# Mutating a nanobody against a Shewanella avidin

The target is a protein from Shewanella denitrificans in the avidin/streptavidin family, which is known for binding biotin. The site is a stretch of its strands and neighbouring loops, including the C-terminal tail.

Target sequence: MAMAQELTAMSAWVNQDGSTLYINSINAQGELTGSYINRAAGFACQNSPYPVNGWVFGTAISFSTKWLNSVESCNSITSWSGFYINTGGQGKISTLWQLVVNGSSSPSQILKGQDVFSQTSA

Starting nanobody: DVQLVESGGGLVQPGGSLRLSCAYSGSTSRIIIMDWYRQAPGKERELVAGITFAGSGNADSTNYADSVKGRFTISRDSAKNTVYLQMNSLKPEDTAVYYCNAFVFNIYGVDRYWGQGTQVTVSS

This is the structural model for those sequences.
């Protein structure tokens, strides 16, 4: 039986915009910690690490960051929900994300999009 | 740890070209992102170009500040442990100290390292 390759700690993932998700740890309960460095155009919190927390359950994954670190604040939270697949030795995490600015009062104010992350060789 | 050494700066006329090099050494297998920043006197340090190292079979991801798109190119040579910034069509406003930066991903999170900088002066 071929085992599906699991998401592993100390792994780094780069998306289509050049942003990086670093998965630092996954504990026995599936709790994920890590860091995110944003490079997507049109969003100011770029080029410095933001803390990430989330969950892994088999191939399912979710993680979030509050856009606040020692460098700046973008007064918002992004959450990603998605899944891991491995095709030909190349791991990918495909996600939908939602960004909520502090002070939002309607679901129509929630920004959304898609991010696809590929595992780096490092 | 990681050491970064920039070279290739100097004095050049407007319209000229320079290639900066950033040689990295030490515990480098966990370097995922390398960037070039610049800082002109009295100004804040700004990102110029970045490269995210891709896994086998994929191209590296690159990004550029709007002010340098089409003129500057970031690249790497992993065999030489070096990242380059090719700067063409240089303008006086490109005058700055250029710094190499690396993000290293480890068991404690993400560490950030800086080089010493190399001066680029564009003047007629």
């Amino acid at each position: 039986m071929a085992m599906a390759q699991e998401l592993t700690a100390m792994s780094a993932w780069v998306n289509q915009d050049g942003s990086t998700l670093y998965i630092n740890s996954i504990n026995a309960q599936g709790e994920l910690t890590g860091s995110y460095i944003n490079r997507a155009a049109g969003f100011a919190c770029q080029n410095s690490p933001y803390p990430v927390n989330g969950w892994v359950f088999g191939t399912a994954i979710s993680f979030s960051t509050k856009w606040l670190n020692s460098v700046e604040s973008c007064n918002s939270i992004t959450s990603w929900s998605g899944f891991y697949i491995n095709t030909g030795g190349q791991g990918k995490i495909s996600t939908l994300w939602q960004l909520v600015v502090n002070g939002s009062s309607s679901p129509s104010q929630i920004l959304k999009g898609q991010d696809v992350f590929s595992q780096t060789s490092a | 740890d990681v050491q970064l050494v920039e070279s290739g700066g100097g004095l050049v006329q407007p319209g000229g070209s320079l290639r900066l090099s950033c040689a990295y050494s030490g515990s480098t297998s966990r370097i995922i992102i390398m960037d070039w920043y610049r800082q002109a006197p009295g100004k804040e340090r700004e990102l110029v170009a970045g490269i995210t190292f891709a896994g086998s079979g994929n191209a590296d991801s690159t990004n550029y500040a709007d002010s340098v798109k089409g003129r500057f190119t970031i690249s790497r040579d992993s065999a030489k442990n070096t990242v380059y910034l090719q700067m063409n069509s240089l303008k006086p406003e490109d005058t700055a100290v250029y710094y190499c930066n690396a993000f290293v991903f480890n068991i404690y999170g993400v560490d950030r390292y800086w080089g010493q900088g190399t001066q680029v002066t564009v003047s007629s």

Residues are numbered sequentially along each chain, not by an antibody scheme. All structures and outcomes here are a model's predictions, plausible but untested by experiment. Each step mutates the incumbent, the best design so far, and is compared with it.

## CDR3, CDR2 and the target's tail

What do F103→M and N106→T do in the nanobody's CDR3? The design ranks better and becomes the incumbent. M103 lies against target I37 as phenylalanine did, and T106 keeps the backbone hydrogen bond to target Y22. Binder F105 now also reaches I37, and V110 meets target P49, while binder N63 and R112 lose hydrogen bonds to target R39 and N47. Added nonpolar packing may outweigh those losses.

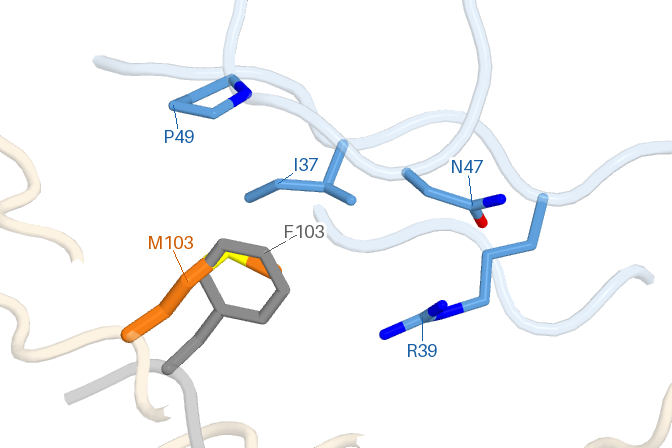
F103→M beside target I37, R39, N47 and P49, with the old side chain gray, the new one orange and target residues blue. Dashes in these pictures mark polar contacts in a single prediction; the discussion ignores those that don't recur across predictions.

How does CDR2 take F53→W, A54→G and S56→P? It ranks better with them, and all three are kept. The contacts do not explain why: position 53 loses its backbone hydrogen bond to target T120, position 54 still only grazes the tail, and position 56 has no lasting contact. Glycine and proline may favor a useful loop shape.

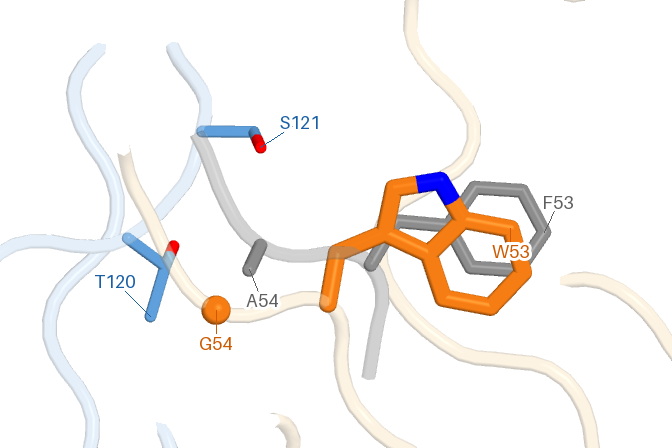
F53→W and A54→G near target T120 and S121.

## The strands around target Y22

What follows from F105→L, Y108→R and G109→P in CDR3? This variant ranks far worse, and the model cannot place it reliably. F105 had covered target A12, T20, Y22 and I37, whereas Y108 and G109 only skirted the site. Branched leucine may fit that patch poorly, or proline may distort the loop.

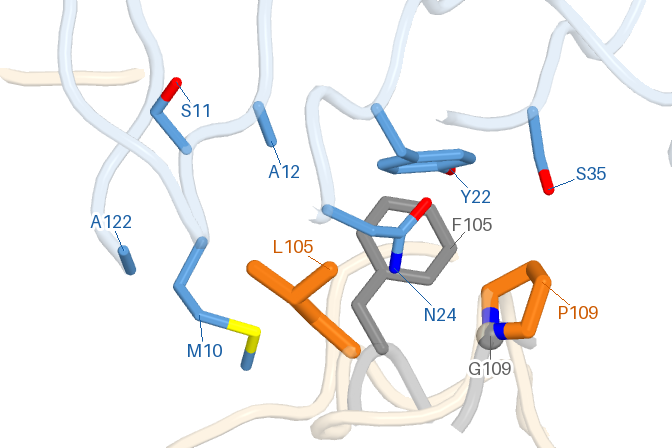
F105→L and G109→P with target M10, A12, Y22 and N24.

And G57→Y in CDR2 with I107→H in CDR3? The pair ranks far worse. Y57 merely brushes target Q90, as glycine did. I107 had rested on target M10 and hydrogen-bonded to N24 through its backbone, and histidine does neither. Binder R30 also loses its bond to the M10 backbone, suggesting that this edge of the interface shifts.

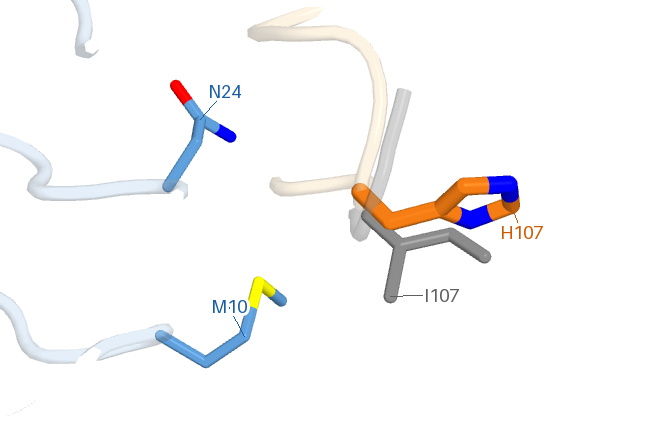
I107→H next to target M10 and N24.

How do D35→N in CDR1, N58→M in CDR2 and F105→K in CDR3 fare? Far worse is how they rank, with no dependable pose. Neutral asparagine cannot reproduce D35's salt bridge to target R39, and lysine brings a charge to the largely nonpolar patch under F105. Either could be costly, while N58 had little contact to lose.

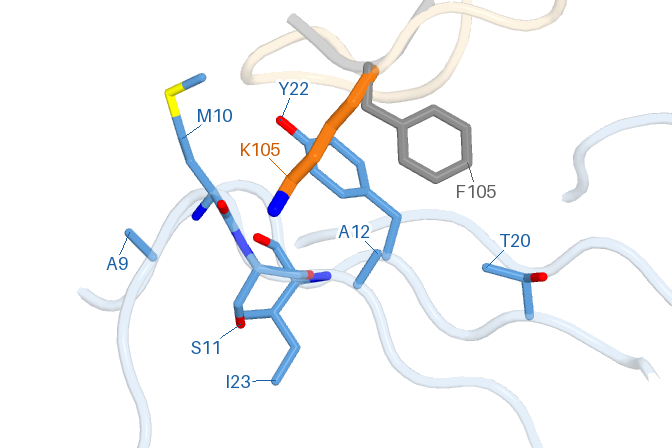
F105→K, overlaid on the incumbent's pose, among target M10, A12, T20 and Y22.

## Around target V14

What happens with T52→S in CDR2, plus T106→L and Y108→E in CDR3? The result ranks far worse and has no convincing placement. T52 had packed against target V14, and serine lacks the methyl group that probably serves that contact. Leucine might also disturb the backbone bond from position 106 to target Y22.

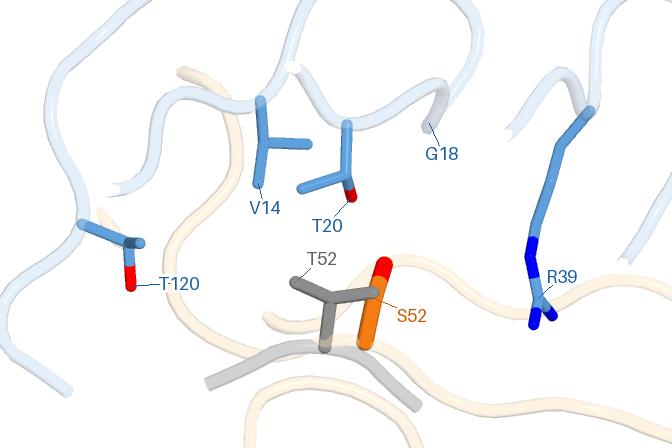
T52→S near target V14, G18 and T20.

Where do T52→G and G55→R in CDR2, with R112→Y in CDR3, leave the design? It ranks far worse, its pose uncertain. Glycine removes the side chain that met target V14, and arginine may crowd the target's Q119 to S121 stretch, which G55 just touched. R112 had been only marginally in contact.

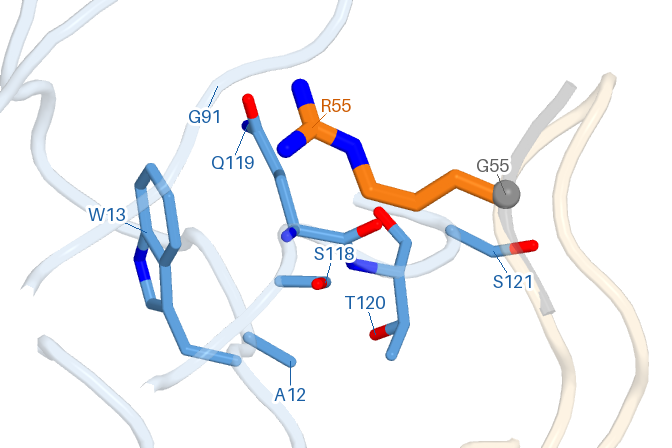
G55→R, superimposed on the incumbent's pose, beside target S118, Q119, T120 and S121.

What about I33→K in CDR1, T52→E in CDR2 and V110→I in CDR3? Together they rank far worse, and no reliable complex emerges. The original residues packed on target T20, V14 and P49, respectively. Burying new charges at 33 and 52 seems a likelier problem than the modest enlargement at 110.

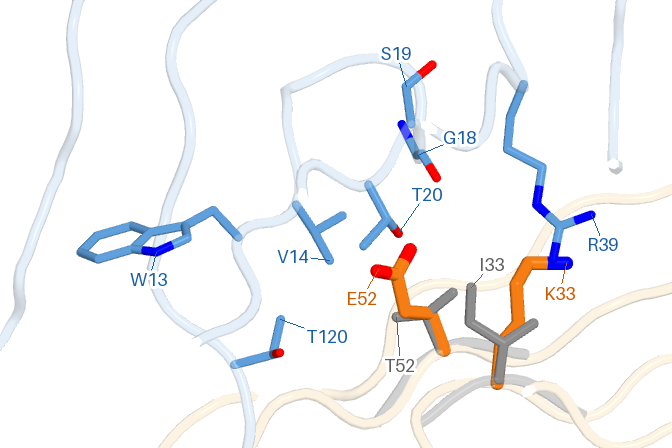
T52→E and I33→K, laid onto the incumbent's pose, near target V14, T20 and R39.

## Target Q90, the strands and the tail

What comes of N58→S in CDR2 and F105→Y in CDR3? The variant ranks far worse. S58 stays at the fringe, near target Q90. Y105 keeps target A12 and Y22 but no longer packs on T20 or I37, and binder R30 loses its bond to target M10. The added hydroxyl may force the ring out of its seat.

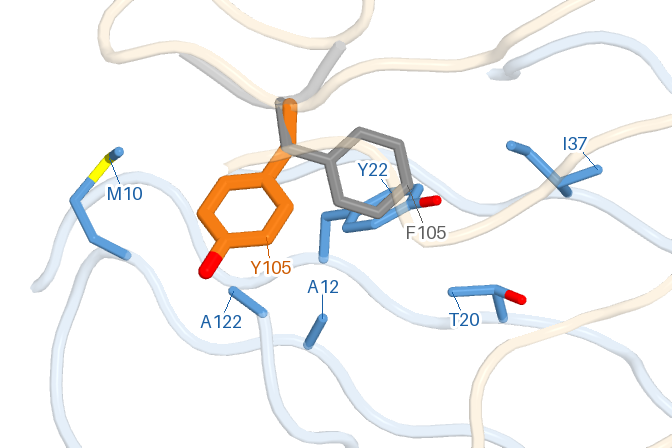
F105→Y with target A12, T20, Y22 and I37.

How do G55→P and N58→E in CDR2 work out alongside R112→Q in CDR3? They rank better, giving a new incumbent. Where glycine only skimmed the tail, P55 nestles against target V14, S118 and Q119. The backbones of binder W53 and G54 now hydrogen-bond to target T120, and M103 gains target P49. E58 and Q112 make little or no contact, so proline's compact, rigid ring is the likeliest contributor, though it is not tested alone.

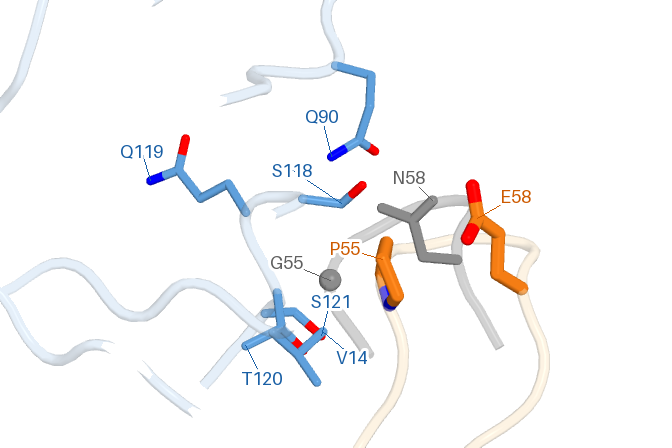
G55→P and N58→E by target V14, Q90, S118 and Q119.

What is the effect of D35→N in CDR1 with P55→D in CDR2? The ranking is far worse, and the model settles on no trustworthy pose. The salt bridge to target R39 is given up, and a carboxylate replaces the ring lying on target V14. Both are plausible causes.

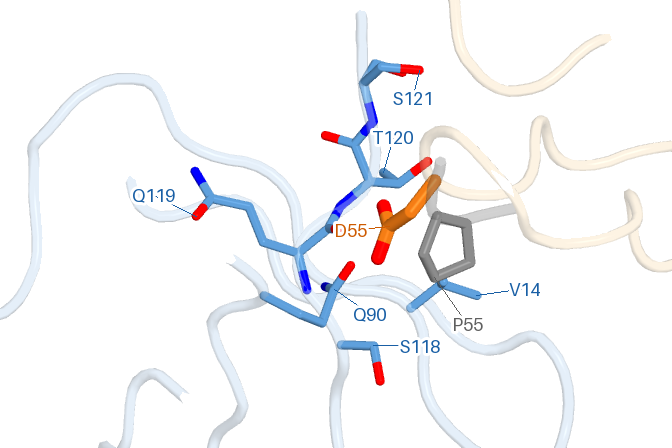
P55→D, shown in the incumbent's pose, near target V14, S118 and Q119.

## Target P49, Y22 and I37

How does the design respond to I51→L in CDR2, with T106→Y and V110→L in CDR3? It ranks far worse. Y106 retains the backbone bond to target Y22, L110 still meets P49, and position 51 loses only a faint touch on R39. Elsewhere, binder W53 and G54 lose their bonds to target T120, and F105 leaves I37. The bulkier CDR3 may tilt the whole nanobody.

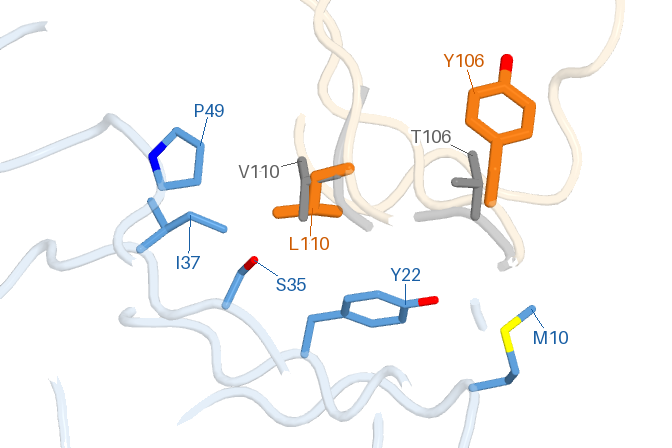
V110→L and T106→Y with target Y22, I37 and P49.

And if P55→E in CDR2 joins T106→V and V110→F in CDR3? That combination ranks far worse, with no credible placement. Glutamate puts a charge where proline packed on target V14, and phenylalanine may be too large for valine's place on P49. Position 106, whose backbone bonded to target Y22, keeps its size but loses its hydroxyl.

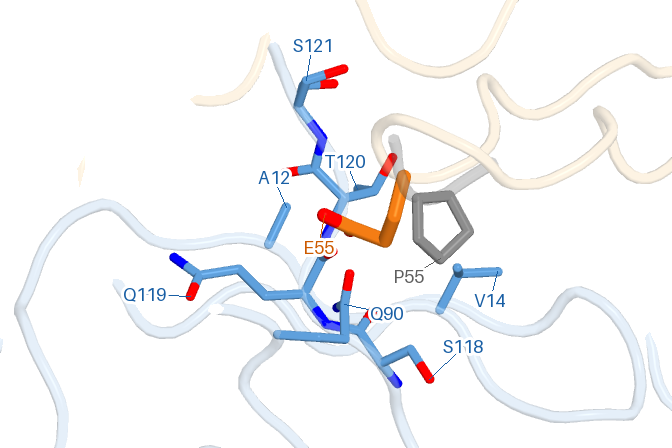
P55→E, overlaid on the incumbent's pose, near target V14, S118 and Q119.

What do I32→F in CDR1 and F105→M and I107→E in CDR3 bring? This design ranks better and takes over as incumbent. Position 32 moves from target A122 to A12, T20 and I37, previously covered by F105, while M105 meets S11, Y22 and A122. The ring at 32 thus appears to take over much of the old ring's job. E107 gives up target M10 but keeps the backbone bond to N24.

Binder I33 leaves target T20. In CDR2, the bonds to target T120 give way to bonds from G54 to S121, and W53 settles on A122.

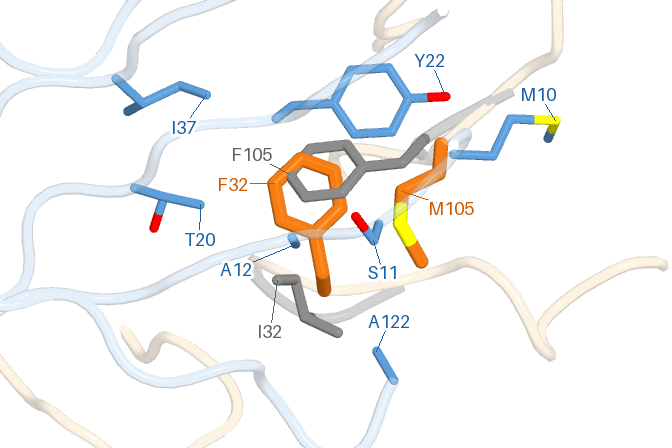
F105→M and I32→F among target S11, A12, T20, Y22, I37 and A122.

What results from W53→P in CDR2, with M103→F and E107→R in CDR3? The variant ranks far worse. P53 still meets target A122, F103 still meets I37 and P49, and R107 keeps the backbone bond to N24. Binder R30 gains packing on target M10, and N63 loses its packing on R39. These small shifts do not account for so large a drop.

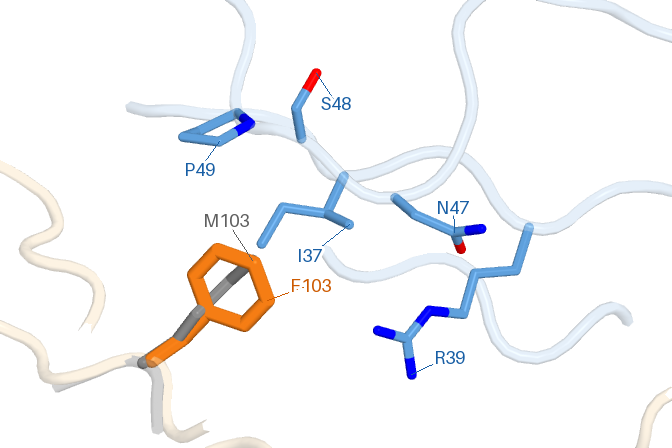
M103→F beside target I37, R39 and P49.

## The whole interface

The best design combines the mutations of steps 1, 2, 10 and 14. It ranks far better than the starting nanobody, and its interface is predicted with confidence.

Final nanobody: DVQLVESGGGLVQPGGSLRLSCAYSGSTSRIFIMDWYRQAPGKERELVAGITWGPPGEADSTNYADSVKGRFTISRDSAKNTVYLQMNSLKPEDTAVYYCNAMVMTEYGVDQYWGQGTQVTVSS

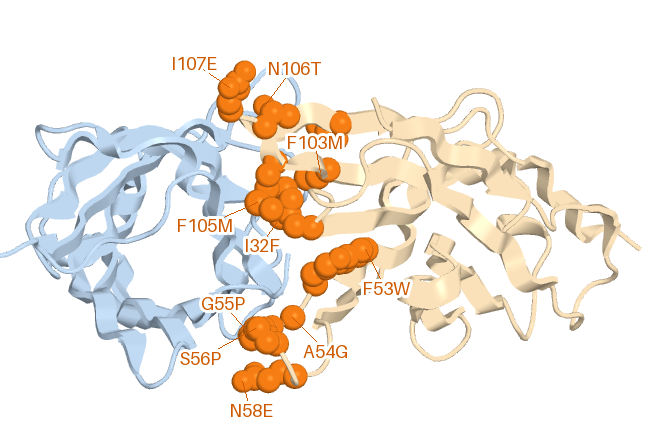
The final complex, with the target pale blue, the nanobody pale orange and the side chains that differ from the start as orange spheres.

Because mutations always came in groups, preferences at single positions are inferences. The predictions favor nonpolar cover for the target's strands: binder F32 on A12, T20 and I37, I33 and M103 on I37, and M105 on Y22. With isoleucine at 32, phenylalanine holds much of that surface from position 105. Compact side chains suit the flanks, with binder T52 and P55 on target V14, and V110 on Y22 and P49.

The favored polar anchor is an acid at binder position 35, paired with target R39, which binder N63 also hydrogen-bonds. Other hydrogen bonds use the binder's backbone, from T106 to target Y22, E107 and G109 to N24, and G54 to S121, so loop shape probably matters too. Binder W53 and P56 add packing along the tail.

The predictions argue against neutralizing D35, replacing T52, putting a charge at 33, 55 or 105, placing leucine or tyrosine at 105, and enlarging 106 or 110.